The target is the LysR family transcriptional regulator from Paenalcaligenes.

Target sequence: MDRITAAKVFIDVAERQNQTATAEHLNISRAMVSRYIKELENWVGTRLMHSTTRRLSLTDAGQAFLIQCKQLVDLSNDIEKQAQHRSNKPPCYTY

Starting binder sequence: SNSIKQVKAYVMLLFDLLDEYGDPSVVKLVVKHLKKYAKSPKIKKMIIKLVKKNAPKYAKPILKALDE

Folding the sequences together gives this model.
């Protein structure tokens, strides 16, 4: 699982409060959105979203993690702006 | 904080950024975020263990900066 991608999906779901809306926005299937969220929760080891409410809502851990995920994305964007080689992600070199 | 698990996960995501870019300037940015959580002695100890295990390439500069 690409954990940074899963964090971005989680941010979008939290902001739109609708997994179907996120799927449309990110141009991926609703099943993929659900999979990203479940895999992220499994990896973190705690629930980030309430599964039993009629409205999509975050747990306490989810609210704190959302703030952290947003900071991560901002940091990633800052790093990319500073990178000198951006044509492709840097390849793995044998040094 | 709310959950130690979600803080651990965030720290591990910061290490994913280090692995992706591998740039000394990224270390400085990551340390800035880690210091925010290292104010708690319990969380600082967790971060130290995670750095040594999961980001050993960057352990020396990160751990030095956390002790500032």
């Amino acid at each position: 699982m690409d954990r940074i991608t899963a964090a971005k999906v989680f941010i979008d779901v939290a902001e739109r409060q609708n997994q179907t809306a996120t799927a449309e926005h990110l141009n991926i299937s609703r099943a993929m959105v659900s999979r990203y969220i479940k895999e992220l929760e499994n990896w973190v080891g705690t629930r980030l979203m309430h599964s039993t409410t009629r409205r999509l809502s975050l747990t306490d851990a989810g609210q704190a993690f959302l703030i952290q995920c947003k900071q991560l994305v901002d940091l990633s964007n800052d790093i990319e702006k500073q990178a000198q080689h951006r044509s492709n992600k840097p390849p793995c070199y044998t040094y | 904080s709310n959950s130690i698990k979600q803080v651990k996960a965030y720290v591990m995501l910061l290490f994913d950024l280090l692995d992706e870019y591998g740039d000394p300037s990224v270390v400085k940015l990551v340390v800035k975020h880690l210091k925010k959580y290292a104010k708690s002695p319990k969380i600082k100890k967790m971060i130290i263990k995670l750095v040594k295990k999961n980001a050993p390439k960057y352990a020396k500069p990160i751990l030095k900066a956390l002790d500032e």

Every structure and every verdict on binding below was computed from predicted models, and nothing was measured in a laboratory.

The incumbent, meaning the best design so far, was at this point the starting binder. The substitution was leucine 13 to methionine, in the binder's helix 1, and the variant ranked worse. Leu13 had lain against the target's Arg3, Trp43, Phe65 and Leu72, and Met13 touched the same four residues. The only listed loss was nearby, where the binder's Ala9 no longer met the target's Val44. The contacts do little to explain the drop. The incumbent stayed.

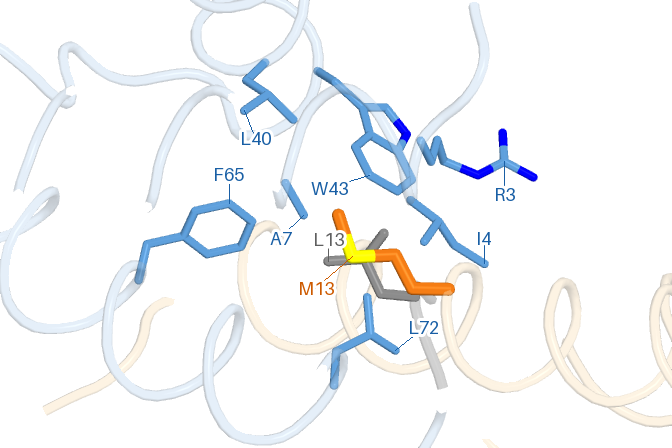
Leucine 13 to methionine, with the old side chain in gray, the new one in orange, and the target's Arg3, Trp43, Phe65 and Leu72 among the residues in blue. These views use one predicted model apiece and draw its polar contacts as dashes; some don't hold up in repeat predictions, and the text doesn't count them.

Next came tyrosine 10 to phenylalanine, one helical turn before Leu13. By the model, this variant was less likely to bind. Tyr10 had rested on the target's Gln68 and Leu72; Phe10 kept both and added Gln71, while the binder's Leu13 lost its contact with Phe65. The substitution removed only a hydroxyl, for which no hydrogen bond was listed, so the direct contacts leave the result unexplained. Tyr10 was retained.

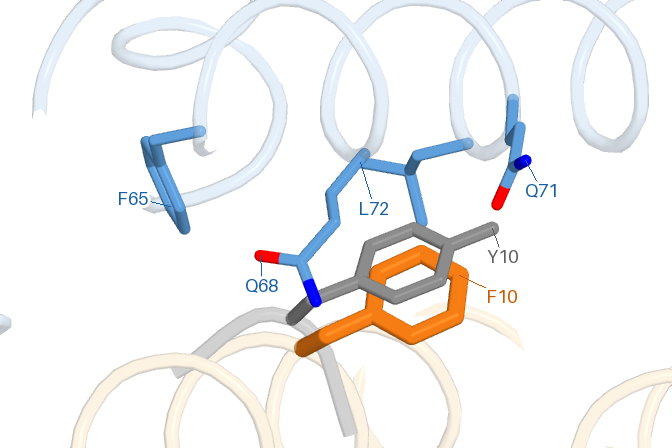
Tyrosine 10 to phenylalanine, beside the target's Gln68, Gln71 and Leu72.

Leucine 17 to alanine, further along helix 1, was the next substitution, and predicted affinity decreased sharply. Leu17 had reached the target's Ile4, Leu72 and Leu75, whereas Ala17 touched only Leu72. Binder residue Tyr21 picked up Ser76, but Gln6 lost Ala61. The likely reason is size: alanine is too small to fill the greasy space that leucine occupied. Leu17 remained in the incumbent.

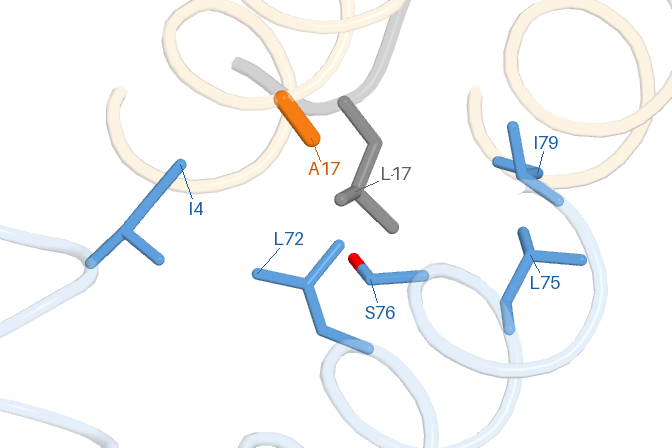
Leucine 17 to alanine, near the target's Ile4, Leu72 and Leu75.

The next variant carried leucine 14 to valine, also in helix 1, and ranked about level with the incumbent. Leu14 had made only slight contact with the target's Leu72 and Leu75; Val14 sat more firmly against Leu75. Elsewhere, the backbone of the binder's Ser25 gained a hydrogen bond to Gln82, and Leu29 exchanged Leu75 for Asp78 and Gln82. Leu13 lost Phe65. These gains and losses may have offset one another. With no improvement, Leu14 stayed.

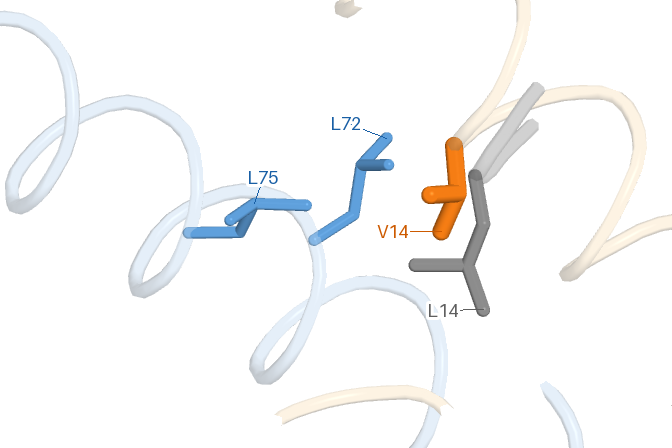
Leucine 14 to valine, facing the target's Leu72 and Leu75.

Leucine 13 to aspartate put a negative charge where the binder had a greasy side chain, and the variant ranked far lower. Leu13 had been surrounded by the target's Arg3, Trp43, Phe65 and Leu72. The model could not place the variant reliably, so no new contacts can be described. A charge is probably costly among such largely nonpolar neighbors, even with Arg3 close by. The incumbent kept Leu13.

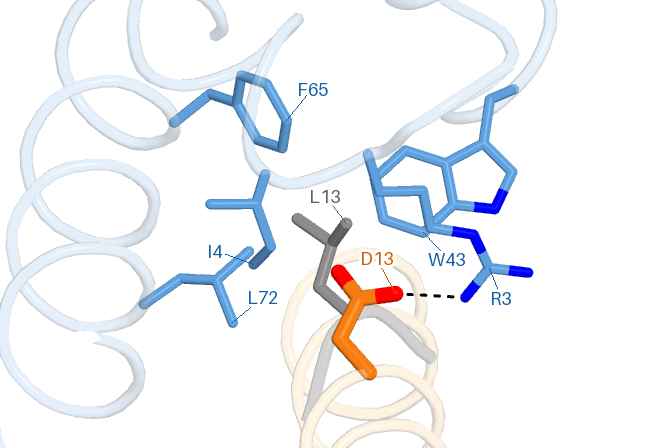
Leucine 13 to aspartate, in the setting of the target's Arg3, Trp43, Phe65 and Leu72.

Three substitutions then arrived together: valine 30 to isoleucine and histidine 33 to leucine in helix 2, and isoleucine 43 to asparagine in helix 3. The variant ranked worse. His33 had lain against the target's Leu75, but Leu33 made only slight contact there. Residue 30 touched Leu75 weakly before and after, and residue 43 had no lasting contact either way. The binder's Tyr10 gained a hydrogen bond to Gln71. The drop cannot be assigned to any one change, and none was carried forward.

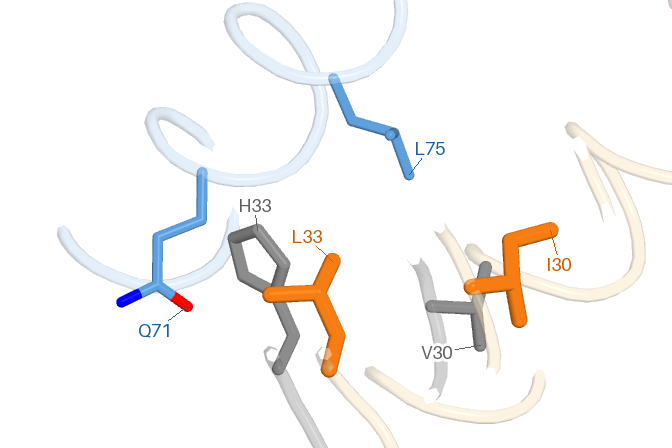
Histidine 33 to leucine and valine 30 to isoleucine, near the target's Gln71 and Leu75.

Valine 7 to threonine, in helix 1, was tested alone, and predicted affinity increased. Val7 had only grazed the target's Gln68, while Thr7 formed a hydrogen bond to it. The binder's Tyr10 also gained a hydrogen bond to Gln71, though Gln6 lost its contact with Ala61. Threonine is about the size of valine but carries a hydroxyl, which probably suited the polar glutamine better. This variant became the incumbent, so Thr7 was carried forward.

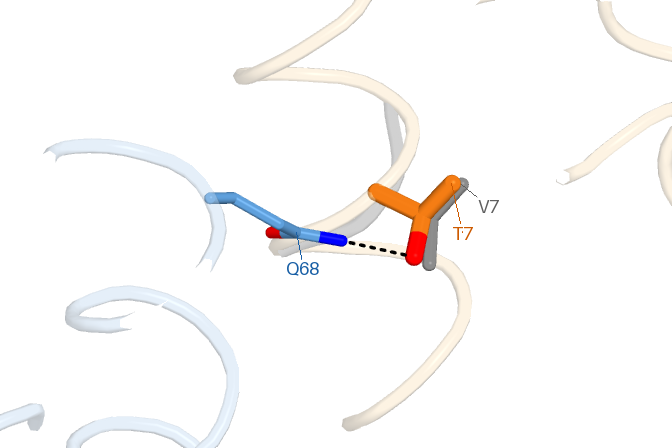
Valine 7 to threonine, beside the target's Gln68.

On that background, aspartate 16 to glutamine in helix 1 was combined with serine 25 to tyrosine and valine 26 to alanine in helix 2. The variant ranked higher. Gln16 gave up Asp16's salt bridge with the target's Arg3 but hydrogen-bonded to Asp2 and still touched Ile4. Ser25 had made one hydrogen bond, to Gln82; Tyr25 made one to Asp78 and also covered Asp78, Ile79 and Gln82. Ala26 still met Ile79. The broader reach of Tyr25 may have helped, but the three effects were not separated. All three joined Thr7 in the new incumbent.

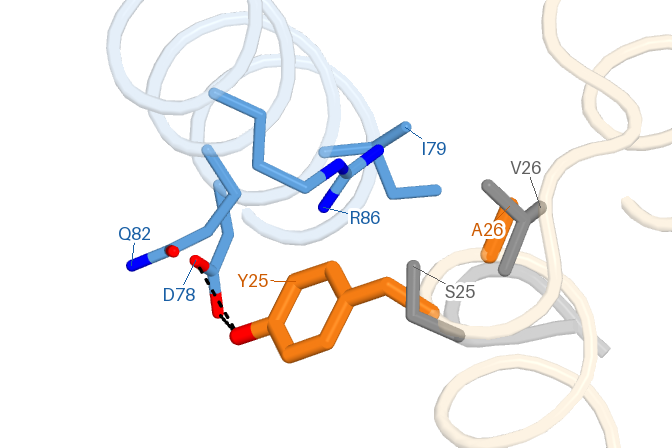
Serine 25 to tyrosine and valine 26 to alanine, close to the target's Asp78, Ile79 and Gln82.

Histidine 33 to leucine returned, this time by itself, and the variant ranked about the same as the incumbent. Both side chains lay against the target's Leu75. The binder's Leu17 shifted, gaining Ile79 while losing Ile4 and Leu72. With the main contact at position 33 preserved, either side chain seems tolerable there. His33 was kept because the variant offered no gain.

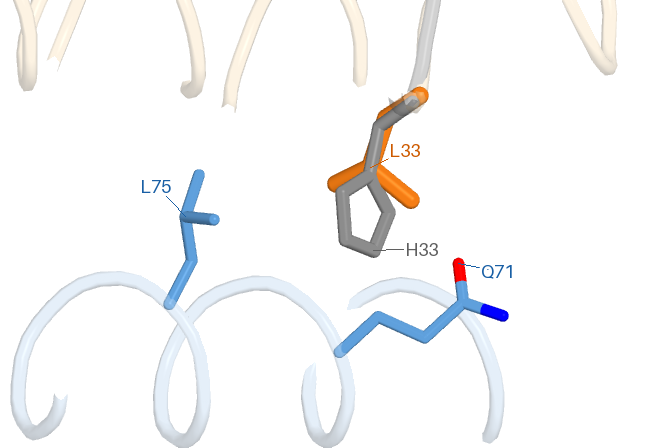
Histidine 33 to leucine, near the target's Gln71 and Leu75.

Tyrosine 10 to lysine replaced a ring with a flexible, positively charged chain, and the variant was far less likely to bind, by the model. Tyr10 had covered the target's Gln68 and Leu72; Lys10 held only Gln68. The binder's Lys5 lost its hydrogen bond to the backbone of Gly45, and Gln6 lost Ala64 and Phe65. New contacts from Leu13, Gln16 and Leu17 did not make up for this. Lysine probably could not replace the ring's greasy surface beside Leu72. The incumbent was unchanged.

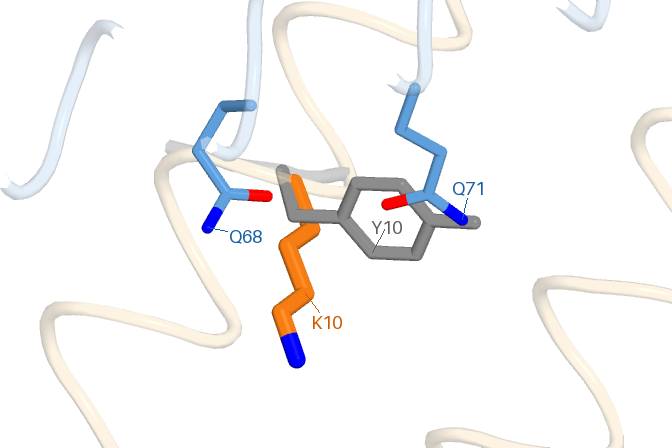
Tyrosine 10 to lysine, with the old binder laid onto the new pose beside the target's Gln68 and Gln71.

Leucine 14 to valine was tried again, now on the newer background, and it ranked worse. Val14 again sat against the target's Leu75. At the far end of the site, however, the binder's Tyr25 lost its packing against Asp78 and Ile79, although Leu29 gained Ile79. Tyr37 moved its hydrogen bond from Gln68 to Gln71. The weaker hold of Tyr25 may account for the drop. Leu14 stayed in place.

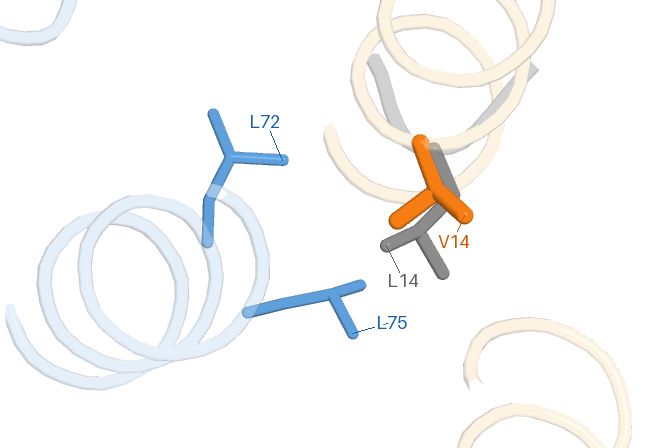
Leucine 14 to valine on the newer background, facing the target's Leu72 and Leu75.

Glutamine 6 to methionine, leucine 17 to glutamine and alanine 26 to valine were made together, and predicted affinity decreased greatly. Met6 kept the target's Ala64 and Phe65 and added Ala61. Gln17 exchanged Ile4, Leu72 and Ser76 for Leu75 and Ile79, while Val26 still touched Ile79. Thr7 lost its hydrogen bond to Gln68, Ala9 lost Val44, and Leu13 lost Phe65. A polar side chain at position 17 may have fitted its greasy surroundings poorly, but the variant does not isolate that effect. None of the three was adopted.

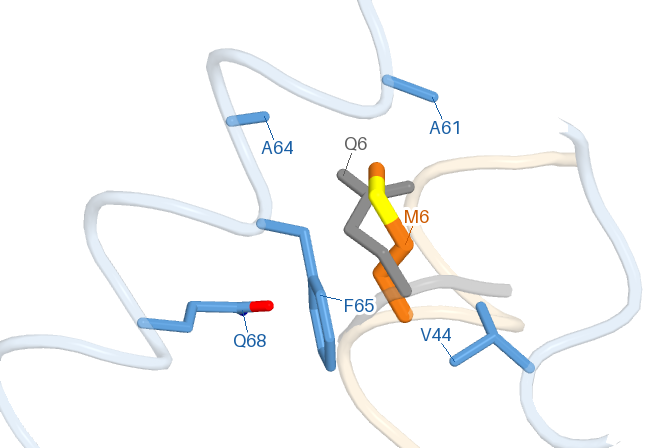
Glutamine 6 to methionine, near the target's Ala61, Ala64 and Phe65.

Another helix 1 combination joined alanine 9 to threonine, leucine 13 to methionine and tyrosine 21 to methionine. It ranked lower than the incumbent. Thr9 made a hydrogen bond to the backbone of the target's Trp43 and kept Val44 and Phe65, but no longer packed against Trp43. Met13 lost Ile4 and Trp43 while gaining Ala7; Met21 kept Ile79 and Glu80. Lys5 and Thr7 lost their hydrogen bonds to Gly45 and Gln68. The new contacts with Val44 and Arg3 were evidently not enough, and the cause remains shared. The incumbent held.

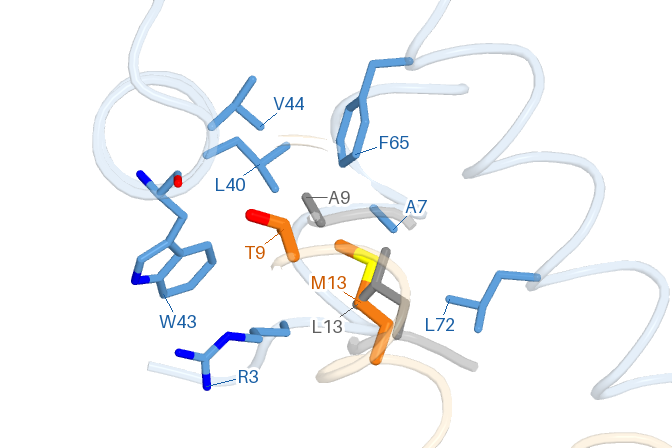
Alanine 9 to threonine and leucine 13 to methionine, around the target's Arg3, Trp43, Val44 and Phe65.

Leucine 17 to tyrosine, aspartate 23 to glutamine and alanine 26 to arginine formed the next set, and the variant ranked far worse. Tyr17 touched the target's Leu72, Leu75 and Ser76 and hydrogen-bonded to the backbone of Leu75, but lost Ile4. Gln23 gave up Asp23's salt bridge with Arg86, since glutamine carries no charge. Arg26 formed a salt bridge with Asp78 in place of Ala26's contact with Ile79. Gln16 also lost its hydrogen bond to Asp2. The separate costs cannot be told apart, and all three original residues stayed.

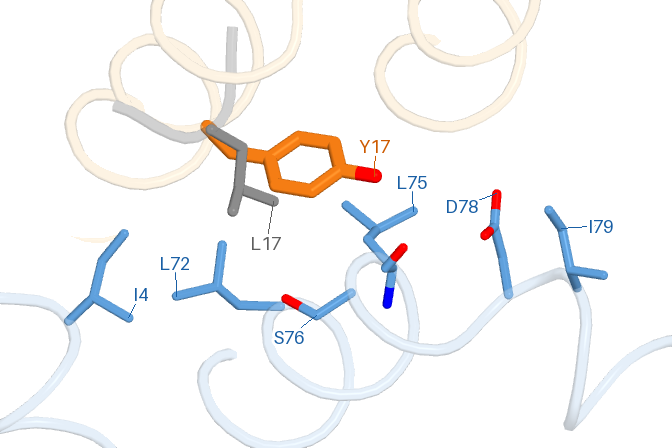
Leucine 17 to tyrosine, among the target's Ile4, Leu72, Leu75 and Ser76.

Tyrosine 10 to leucine kept a greasy side chain but removed the ring, and predicted affinity decreased by a large margin. Leu10 still met the target's Gln68 and Leu72, and even added Phe65. Around it, Lys5 lost its hydrogen bond to Gly45's backbone, Thr7 lost its bond to Gln68, and Gln6 exchanged Ala64 for a hydrogen bond to the backbone of Ala61. Greasiness alone thus seems insufficient; the flat aromatic ring may be what matters. Tyr10 remained.

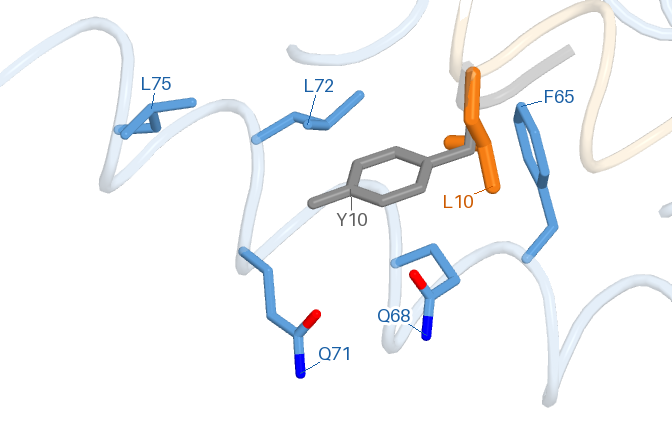
Tyrosine 10 to leucine, beside the target's Phe65, Gln68 and Leu72.

Tyrosine 10 to phenylalanine was then repeated on the newer background, where it ranked about equal to the incumbent. Phe10 lay against the target's Gln68 and Leu72, just as Tyr10 had, and no other contact changed. Keeping the ring probably preserved most of what this position provides. Tyrosine was retained in the absence of a gain.

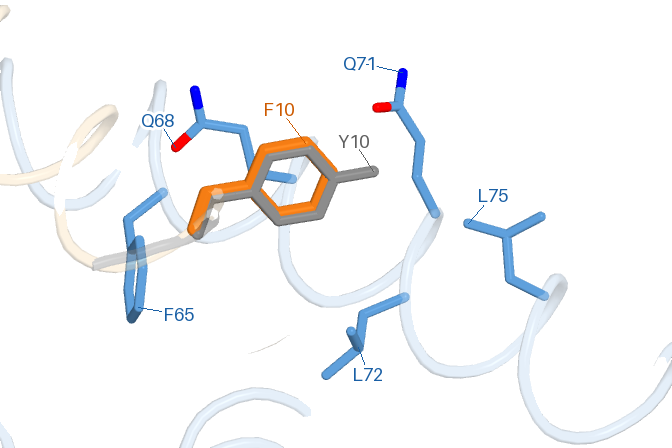
Tyrosine 10 to phenylalanine on the newer background, near the target's Gln68 and Leu72.

Glutamine 6 to leucine, leucine 13 to glutamate and tyrosine 21 to phenylalanine were combined, and the variant was much less likely to bind, by the model. Leu6 gained the target's Val44 and Ala61 but lost Ala64. Glu13 kept Arg3 and Leu72 and lost Ile4, Trp43 and Phe65. Phe21 matched Tyr21's contacts with Ile79 and Glu80. Hydrogen bonds from Thr7 and Gln16 also disappeared. The charge at position 13 is a plausible culprit, though the combination leaves that unproven. No substitution was carried forward.

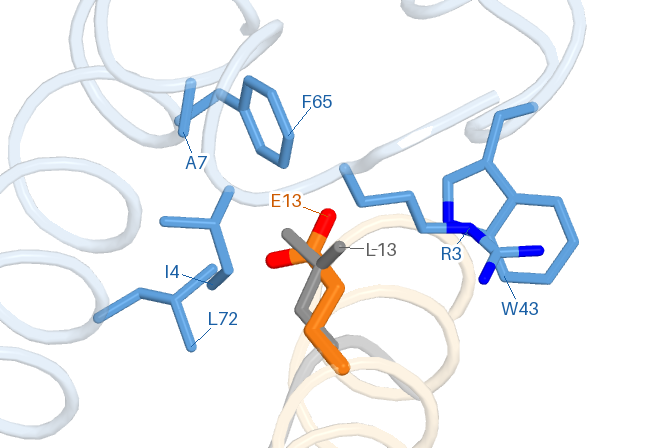
Leucine 13 to glutamate, among the target's Arg3, Ile4, Trp43, Phe65 and Leu72.

Asparagine 2 to aspartate, near the start of helix 1, produced a variant that ranked no differently from the incumbent. The binder's Asn2 had made only slight contact with the target's Thr46 and Ala61, whereas its replacement hydrogen-bonded to Thr46. That extra bond, at the edge of the site, apparently counted for little. Asn2 stayed.

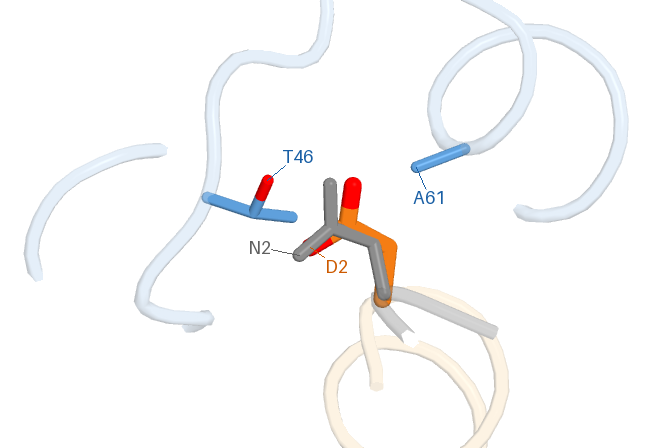
Asparagine 2 to aspartate, near the target's Thr46 and Ala61.

Leucine 13 to alanine, leucine 17 to alanine and leucine 29 to glutamine were made at once, and the variant ranked far lower. Ala13 kept only the target's Arg3 and Leu72, losing Ile4, Trp43 and Phe65. Ala17 barely met Ile4 and Ile79, and Gln29 kept Leu75 but lost Asp78. Lys5 and Thr7 again lost their hydrogen bonds. Shrinking two large greasy side chains probably opened gaps, although each change's share is unknown. The incumbent remained as it was.

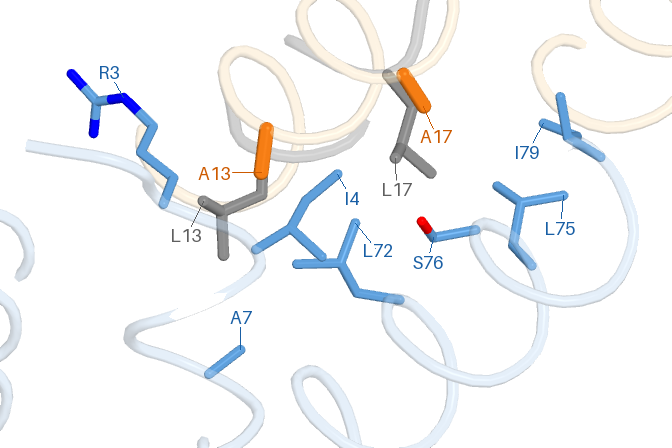
Leucine 13 to alanine and leucine 17 to alanine, near the target's Arg3, Ile4, Leu72 and Ser76.

The overall best was therefore the incumbent carrying Thr7, Gln16, Tyr25 and Ala26, which ranked far better than the starting design.

Final binder sequence: SNSIKQTKAYVMLLFQLLDEYGDPYAVKLVVKHLKKYAKSPKIKKMIIKLVKKNAPKYAKPILKALDE

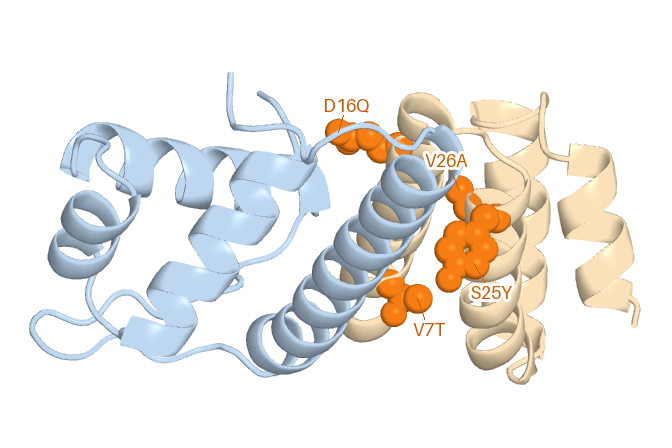
The whole final complex, with the target in pale blue, the binder in pale orange, and the side chains that differ from the start as orange spheres.

For this target, the predictions favor a helix 1 with a greasy face. Leucine at 13 is the clearest choice: methionine alone ranked worse and aspartate far worse, while glutamate and alanine appeared only in losing combinations. Leucine at 17 also looks important, since alanine alone cost a great deal; glutamine and tyrosine there failed only in company. Position 10 favors an aromatic ring: lysine and leucine ranked far lower, while phenylalanine was worse on one background and equal on another.

Around that core, the predictions favor a small hydroxyl side chain at position 7 to meet the target's Gln68. Gln16, Tyr25 and Ala26 are favored as a set, facing Asp2, Asp78 and Ile79, but their separate value is unknown. Leu14 is the safer choice over valine, position 33 accepts histidine or leucine on the final background, and position 2 accepts asparagine or aspartate.

What to avoid, on this evidence, is an acid at position 13, a shortened side chain at 17, or the loss of the ring at 10. Lys5's bond to Gly45 and Asp23's salt bridge with Arg86 seem worth preserving, but neither was tested alone. Added contacts are not a reliable guide by themselves: Leu10 touched more of the target than Tyr10 and still ranked far worse.